Q: A histidine stands out at this site, with a tyrosine, a glutamate and a valine of the starting minibinder gathered around it. The target is the Tyr recombinase domain of XerC from Pseudomonas aeruginosa.

Target sequence: KLPRTLDADRALQLLDGAVEDDFIARRDQALLELFYSSGLRLSELVGLDLEWLDLKEGLVRVRGKGNKVRELPVGKAARQALEAWLPLRAQAAPEDGAVFIGRGGKRLTPRAIQLRVRQAGVRELGQHLHPHMLRHSFASHLLESSGDLRAVQELLGHADIATTQIYTHLDFQHLASVYD

Starting binder: SERRRRLKEEILREYERLVEEAMRRAERLIEQLDLDDPEDADREERIRDRFYNEADQATVEEIRRKEQ

Computed backbone of the complex, before any changes:
Amino acid sequence: KLPRTLDADRALQLLDGAVEDDFIARRDQALLELFYSSGLRLSELVGLDLEWLDLKEGLVRVRGKGNKVRELPVGKAARQALEAWLPLRAQAAPEDGAVFIGRGGKRLTPRAIQLRVRQAGVRELGQHLHPHMLRHSFASHLLESSGDLRAVQELLGHADIATTQIYTHLDFQHLASVYD
Amino acid sequence: SERRRRLKEEILREYERLVEEAMRRAERLIEQLDLDDPEDADREERIRDRFYNEADQATVEEIRRKEQ
């Protein structure tokens, strides 16, 4: 209800809870972790297919503004959450390659994801949460920790960002250890 | 350097301020929507994208100006 940015302590509060080993809990944890770890937009997460996700290398590819493809690191916590989610996904007989589906195997709609994020925010933080807040939290952490304002400028400007530049700055998440 | 650290802190404060304003503007418009209506749910997403992108672009311009 009140507009509030999501700082590192609240991000930890959101993501550090115990996760039940069931379909909805594992799915929702994975999507929250991926939003925060990689700064994805809602539409990018909705459109994410398995073929664009490389957990071995810890990378995800997304099509952003202007139909430009960009490659982003997937943080350790997000990789672990995805590894816990994907076996349950497979059991639901997915209709297509969507990473995030409902119990019937259908790709989640943007609205469905918004509602899950909102519920997680109310449950864990006592506030309304929207996916744009998770992306903002990622960008703020990058700006705060980065020694290179050009990488932040490219991220915020939606220009093509070289994977190397993003990778260099995303390593600060492991050093900061907010989720580790 | 100390100057670069102070520049980053200034930019971060401005970014947070701009995003908070974007959030308030978006919520005011979204309050008028019926989010059970699929068209209004799509409109909510476009409204949030618009205002967050405006905050992002304003921050990009601020970084550019301060580096000149």

How do they meet?

A: That histidine is target H136. The binder's first helix runs past it toward target L143 and L149, while its second stretches from target R111 to L156. All structures and binding effects here come from computation, not measurement. Each step is compared with the reference, the best design so far.

Q: What does Y to N at position 52 do?

A: Binder Y52, in the second helix, rests against target H132. The variant is predicted to bind more weakly and is dropped. It adopts a different pose, with N52 against target R41, so the ring may help set the binder's orientation.

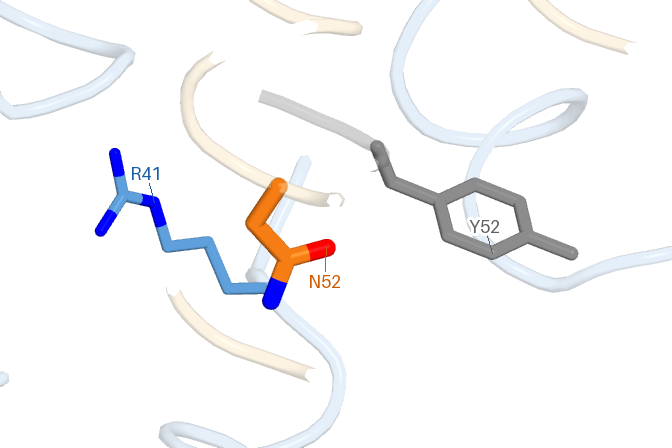
Y to N at position 52 near target R41, with the old binder overlaid on the new pose (old side chain gray, new orange, target blue). In every panel, a dashed line is a polar contact in that particular model; the text follows the consensus of the predictions, so the two can differ.

Q: What about E to R at position 20, M to Q at 23, E to I at 45 and E to M at 67?

A: In the first helix, E20 grazes target T5 and M23 lies on target P3 and R4. In the second, E45 meets target L42 and E67 brushes target L149. This set is predicted to boost binding and becomes the reference. Q23 hydrogen-bonds to the target's P3 backbone, I45 contacts target P110, R111 and Q114, and M67 settles on L149, while R20 still only grazes T5. Replacing charges with nonpolar surface plausibly helps, but no single change can be credited.

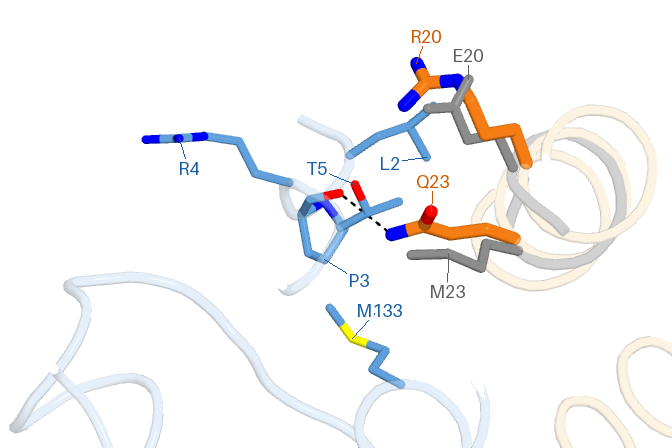
M to Q at position 23 and E to R at 20, with target L2, P3, R4, T5 and M133.

Q: And K to R at position 8?

A: K8, in the first helix, touches target L143, E144 and G147 and hydrogen-bonds to the E144 backbone. Predicted binding is about the same, so the reference stays. R8 bonds to the target's S146 backbone instead, suggesting that either long, basic side chain can find a partner.

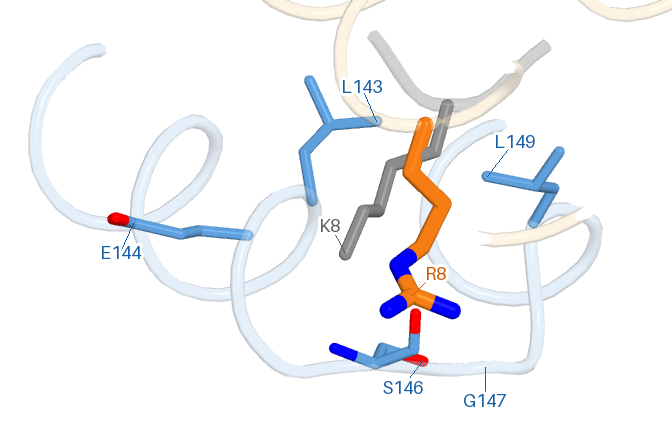
K to R at position 8, with target L143, E144, S146, G147 and L149.

Q: How about Y to S at position 15 with R to P at 64?

A: Y15, in the first helix, lies against target H136, A139 and L156; R64, in the second, hardly reaches target Q153. The pair is predicted to bind far worse and is discarded. No reliable pose emerges. Losing the ring, disrupting a helix with proline, or both could be responsible.

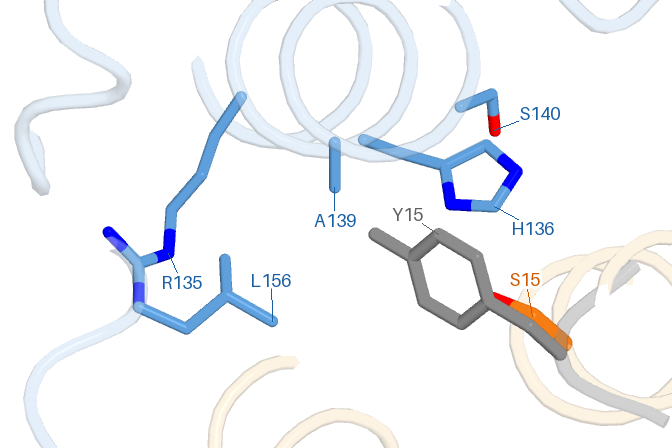
Y to S at position 15, with target R135, H136, A139, S140 and L156.

Q: What follows from L to D at position 12?

A: Binder L12 sits against target S140 and L143. The change is predicted to diminish binding greatly and is not kept. The binder has no dependable placement, probably because a carboxylate is costly to bury against a leucine.

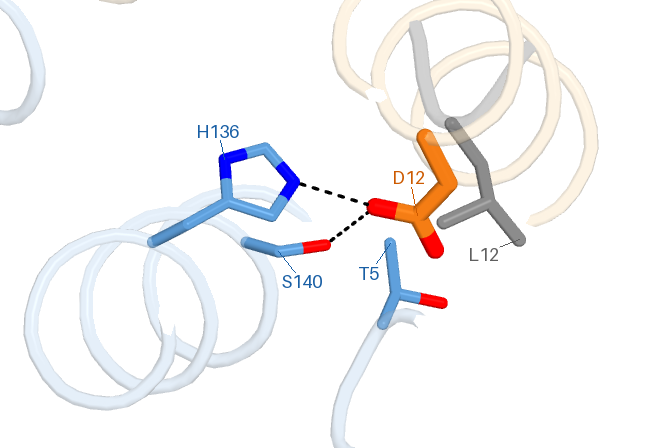
L to D at position 12, with target T5, H136 and S140 and the old binder overlaid on the new pose.

Q: Suppose a step combines Q to A at position 23, I to Y at 45, N to D at 53 and M to E at 67?

A: Q23 bonds to the target's P3 backbone, I45 touches target P110, R111 and Q114, N53 skims target R41, and M67 covers target L149. The result is a poorer predicted binder, and the reference holds. D53 forms salt bridges with target R41 and K65, and Y45 shifts toward target L42 and H132, but A23 loses the hydrogen bond and E67 scarcely reaches L149. Those losses may outweigh the gains.

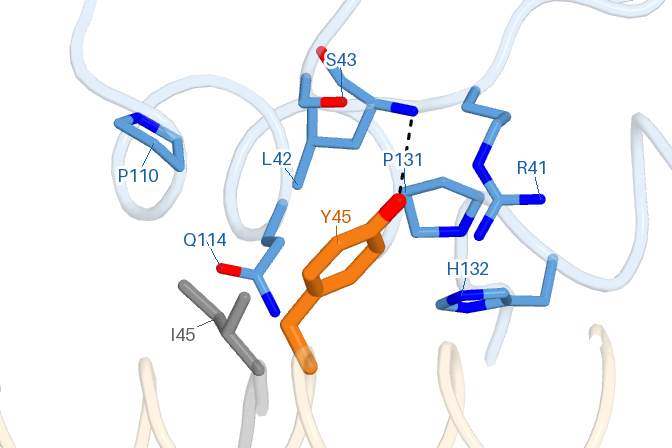
I to Y at position 45, with target residues including L42, P110, Q114 and H132.

Q: What of K to R at position 8, E to K at 16, I to F at 45 and M to E at 67?

A: Binder E16 hydrogen-bonds to target H136 and S140, while K8, I45 and M67 sit by target E144, P110 and L149, respectively. This version is predicted to bind about as well, leaving the reference in place. K16 forms a salt bridge with target E144, R8 bonds to the target's L143 backbone, F45 meets target L42 and H132, and E67 largely leaves L149. Gains and losses may cancel.

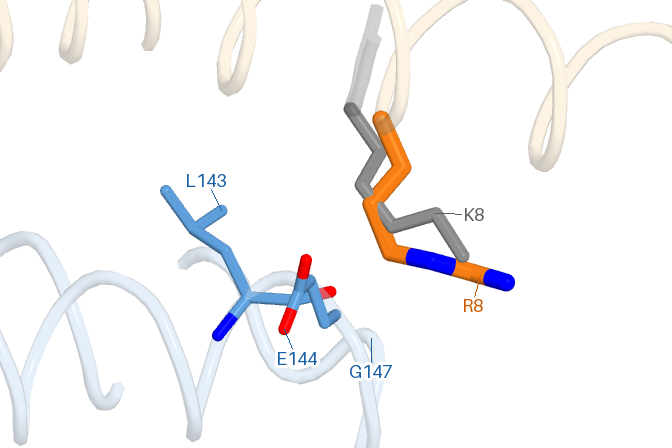
K to R at position 8, with target L143, E144 and G147.

Q: And I to M at position 11 with M to W at 67?

A: I11, in the first helix, touches target L143 and L149, and binder M67 shares L149. The pair is predicted to bind slightly more weakly and is set aside. Both new residues reach L149, but M11 loses L143, which may explain the small cost.

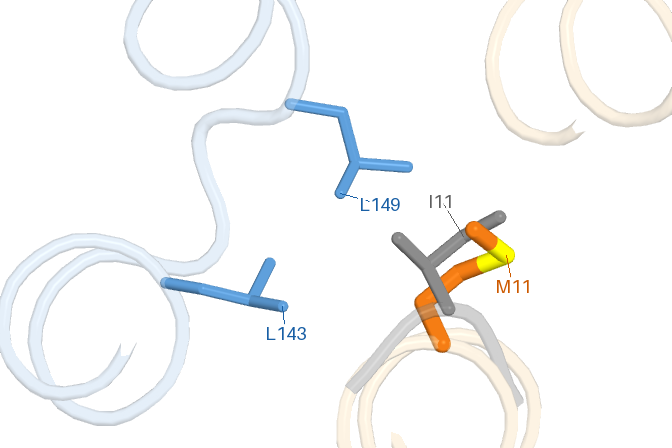
I to M at position 11, with target L143 and L149.

Q: What happens with I to S at position 63?

A: I63, late in the second helix, leans on target L149 and Q153. Serine is predicted to diminish binding, so isoleucine stays. S63 hydrogen-bonds to Q153 but gives up L149; the polar bond apparently cannot replace nonpolar packing.

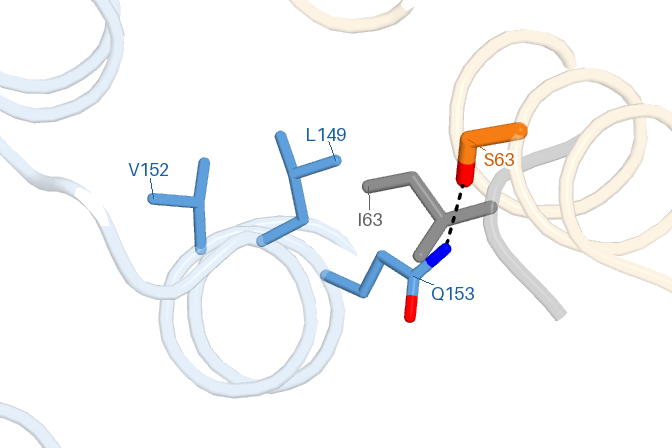
I to S at position 63, with target L149, V152 and Q153.

Q: How does I to V at position 11 fare?

A: Binder I11 rests on target L143 and L149. With valine, the design is predicted to bind more tightly and becomes the reference. V11 keeps both leucines, while binder L12 gains target E144 and binder E16 bonds to target T5. The smaller side chain may let the helix settle better, though its own contacts do not explain the gain.

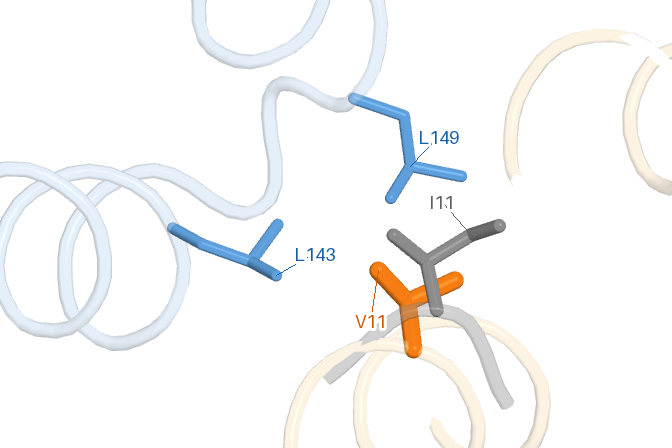
I to V at position 11, with target L143 and L149.

Q: What about V to W at position 60 with I to Y at 63?

A: Binder V60 contacts target Q153 and L156, and binder I63 contacts target L149 and Q153. This is a far poorer predicted binder, and neither change is kept. Both rings reach target L143 and L149, while binder L7 and K8 lose contacts there. The added bulk seems to crowd out the first helix.

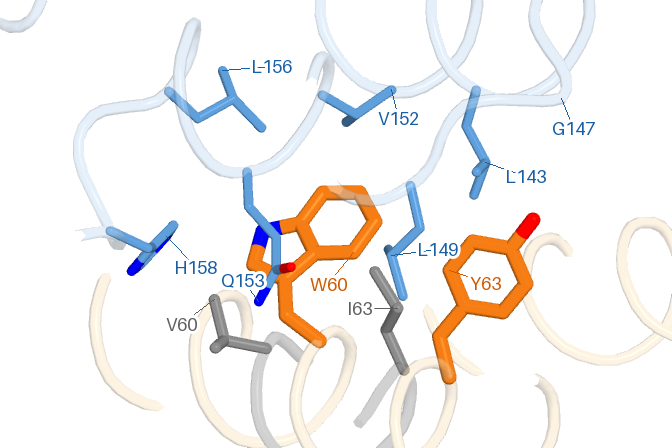
V to W at position 60 and I to Y at 63, with target residues including L143, L149, Q153 and L156.

Q: And D to R at position 56?

A: D56, in the second helix, forms a salt bridge with target R135 and touches target L156. The variant is predicted to bind much more weakly, so D56 remains. No trustworthy pose is found, plausibly because attraction to R135 turns into repulsion.

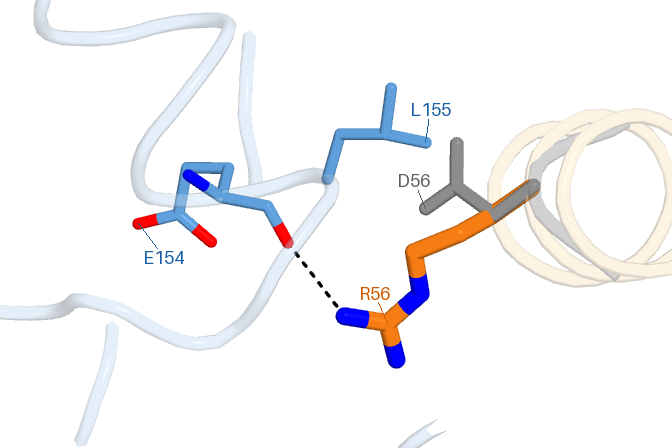
D to R at position 56, with target E154 and L155 and the old binder overlaid on the new pose.

Q: What does Q to L at position 57 do?

A: Binder Q57 hydrogen-bonds to the target's L156 backbone. Leucine is predicted to diminish binding sharply and is dropped. The pose becomes uncertain. A leucine side chain cannot make that bond, which may anchor this part of the helix.

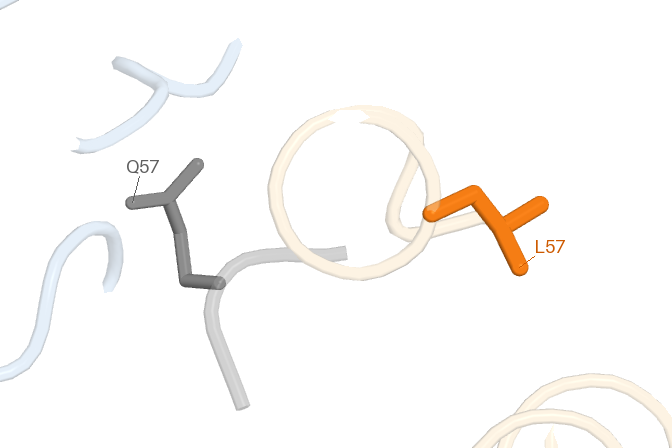
Q to L at position 57, with the old binder overlaid on the new pose and no target residue near enough to draw.

Q: How about L to F at position 12, I to Y at 45, D to E at 49 and Q to D at 57?

A: In this reference, L12 touches target S140, L143 and E144, and I45 touches target L42 and P110. D49 bonds to target H132, and Q57 to the target's L156 backbone. The combination is predicted to bind far worse and is rejected. F12 keeps the same partners and Y45 reaches H132, but E49 loses its hydrogen bond, and D57 trades the backbone bond for target K65 and H158. The lost bonds are plausible causes, though neither is isolated.

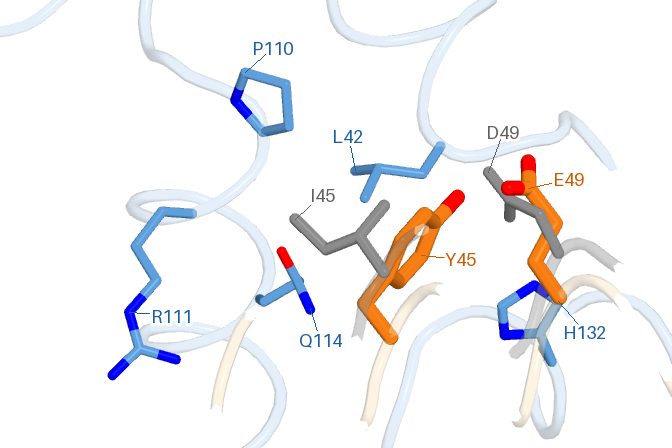
I to Y at position 45 and D to E at 49, with target L42, P110, R111, Q114 and H132.

Q: What comes of E to K at position 16 with V to F at 19?

A: Binder E16 now bonds to target T5, and binder V19 touches target H136. The pair makes a better predicted binder and becomes the reference. F19 spreads across target T5, H132, M133 and H136, whereas K16 only brushes H136. The ring may fill space that valine leaves open, but the two changes are not separated.

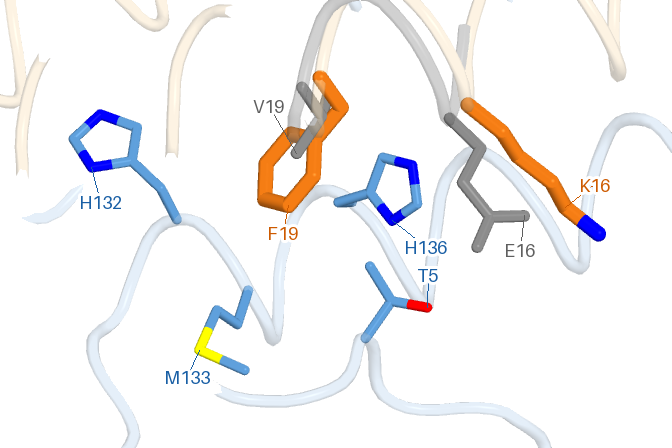
V to F at position 19 and E to K at 16, with target T5, H132, M133 and H136.

Q: And Y to H at position 15 with Q to L at 23?

A: Y15 lies on target H136, A139 and L156, while Q23 touches target L2 and bonds to the target's P3 backbone. This step is predicted to diminish binding greatly, and the reference stands. H15 bonds to H136 but loses A139, and L23 touches P3 without a hydrogen bond. Either the smaller ring or the missing bond could matter.

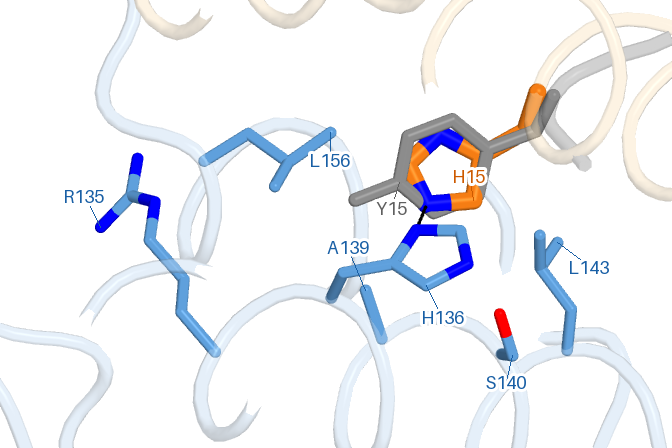
Y to H at position 15, with target residues including H136, A139, L143 and L156.

Q: Which design is best overall?

A: It carries V11, K16, F19, R20, Q23, I45 and M67. It is predicted to bind far more tightly than the start, with a confidently modelled interface.

Final sequence: SERRRRLKEEVLREYKRLFREAQRRAERLIEQLDLDDPEDADREIRIRDRFYNEADQATVEEIRRKMQ

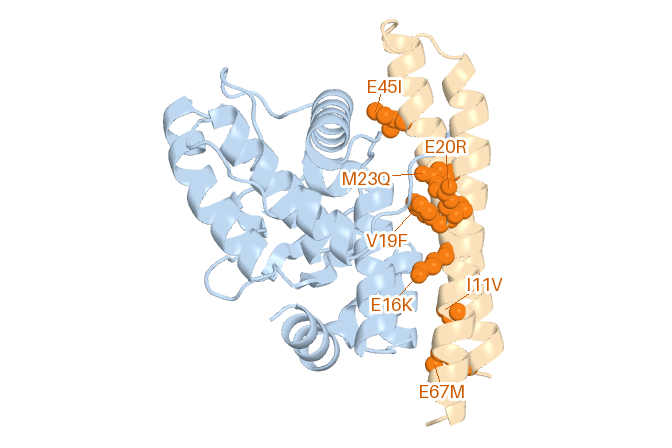
The whole final complex, with the target pale blue, the binder pale orange and side chains that differ from the start as orange spheres.

Q: What does this target want from a binder?

A: The predictions favor aromatic rings at binder positions 15 and 19 around target H136, although both were changed only alongside other positions. Over target L143, L149 and L156, they favor moderately sized nonpolar side chains: binder V11, L12, V60, I63 and M67. Binder Y52 near target H132 appears to steady the pose.

The favored polar contacts are binder D56 with target R135 and binder Q57 with the target backbone, and less certainly binder Q23 and D49 with target P3 and H132. Position 8 accepts lysine or arginine.

The predictions argue against an acid at 12, a positive charge at 56, leucine at 57, serine at 63, and paired bulky rings at 60 and 63. New salt bridges or extra contacts do not reliably compensate when existing packing and backbone bonds are lost.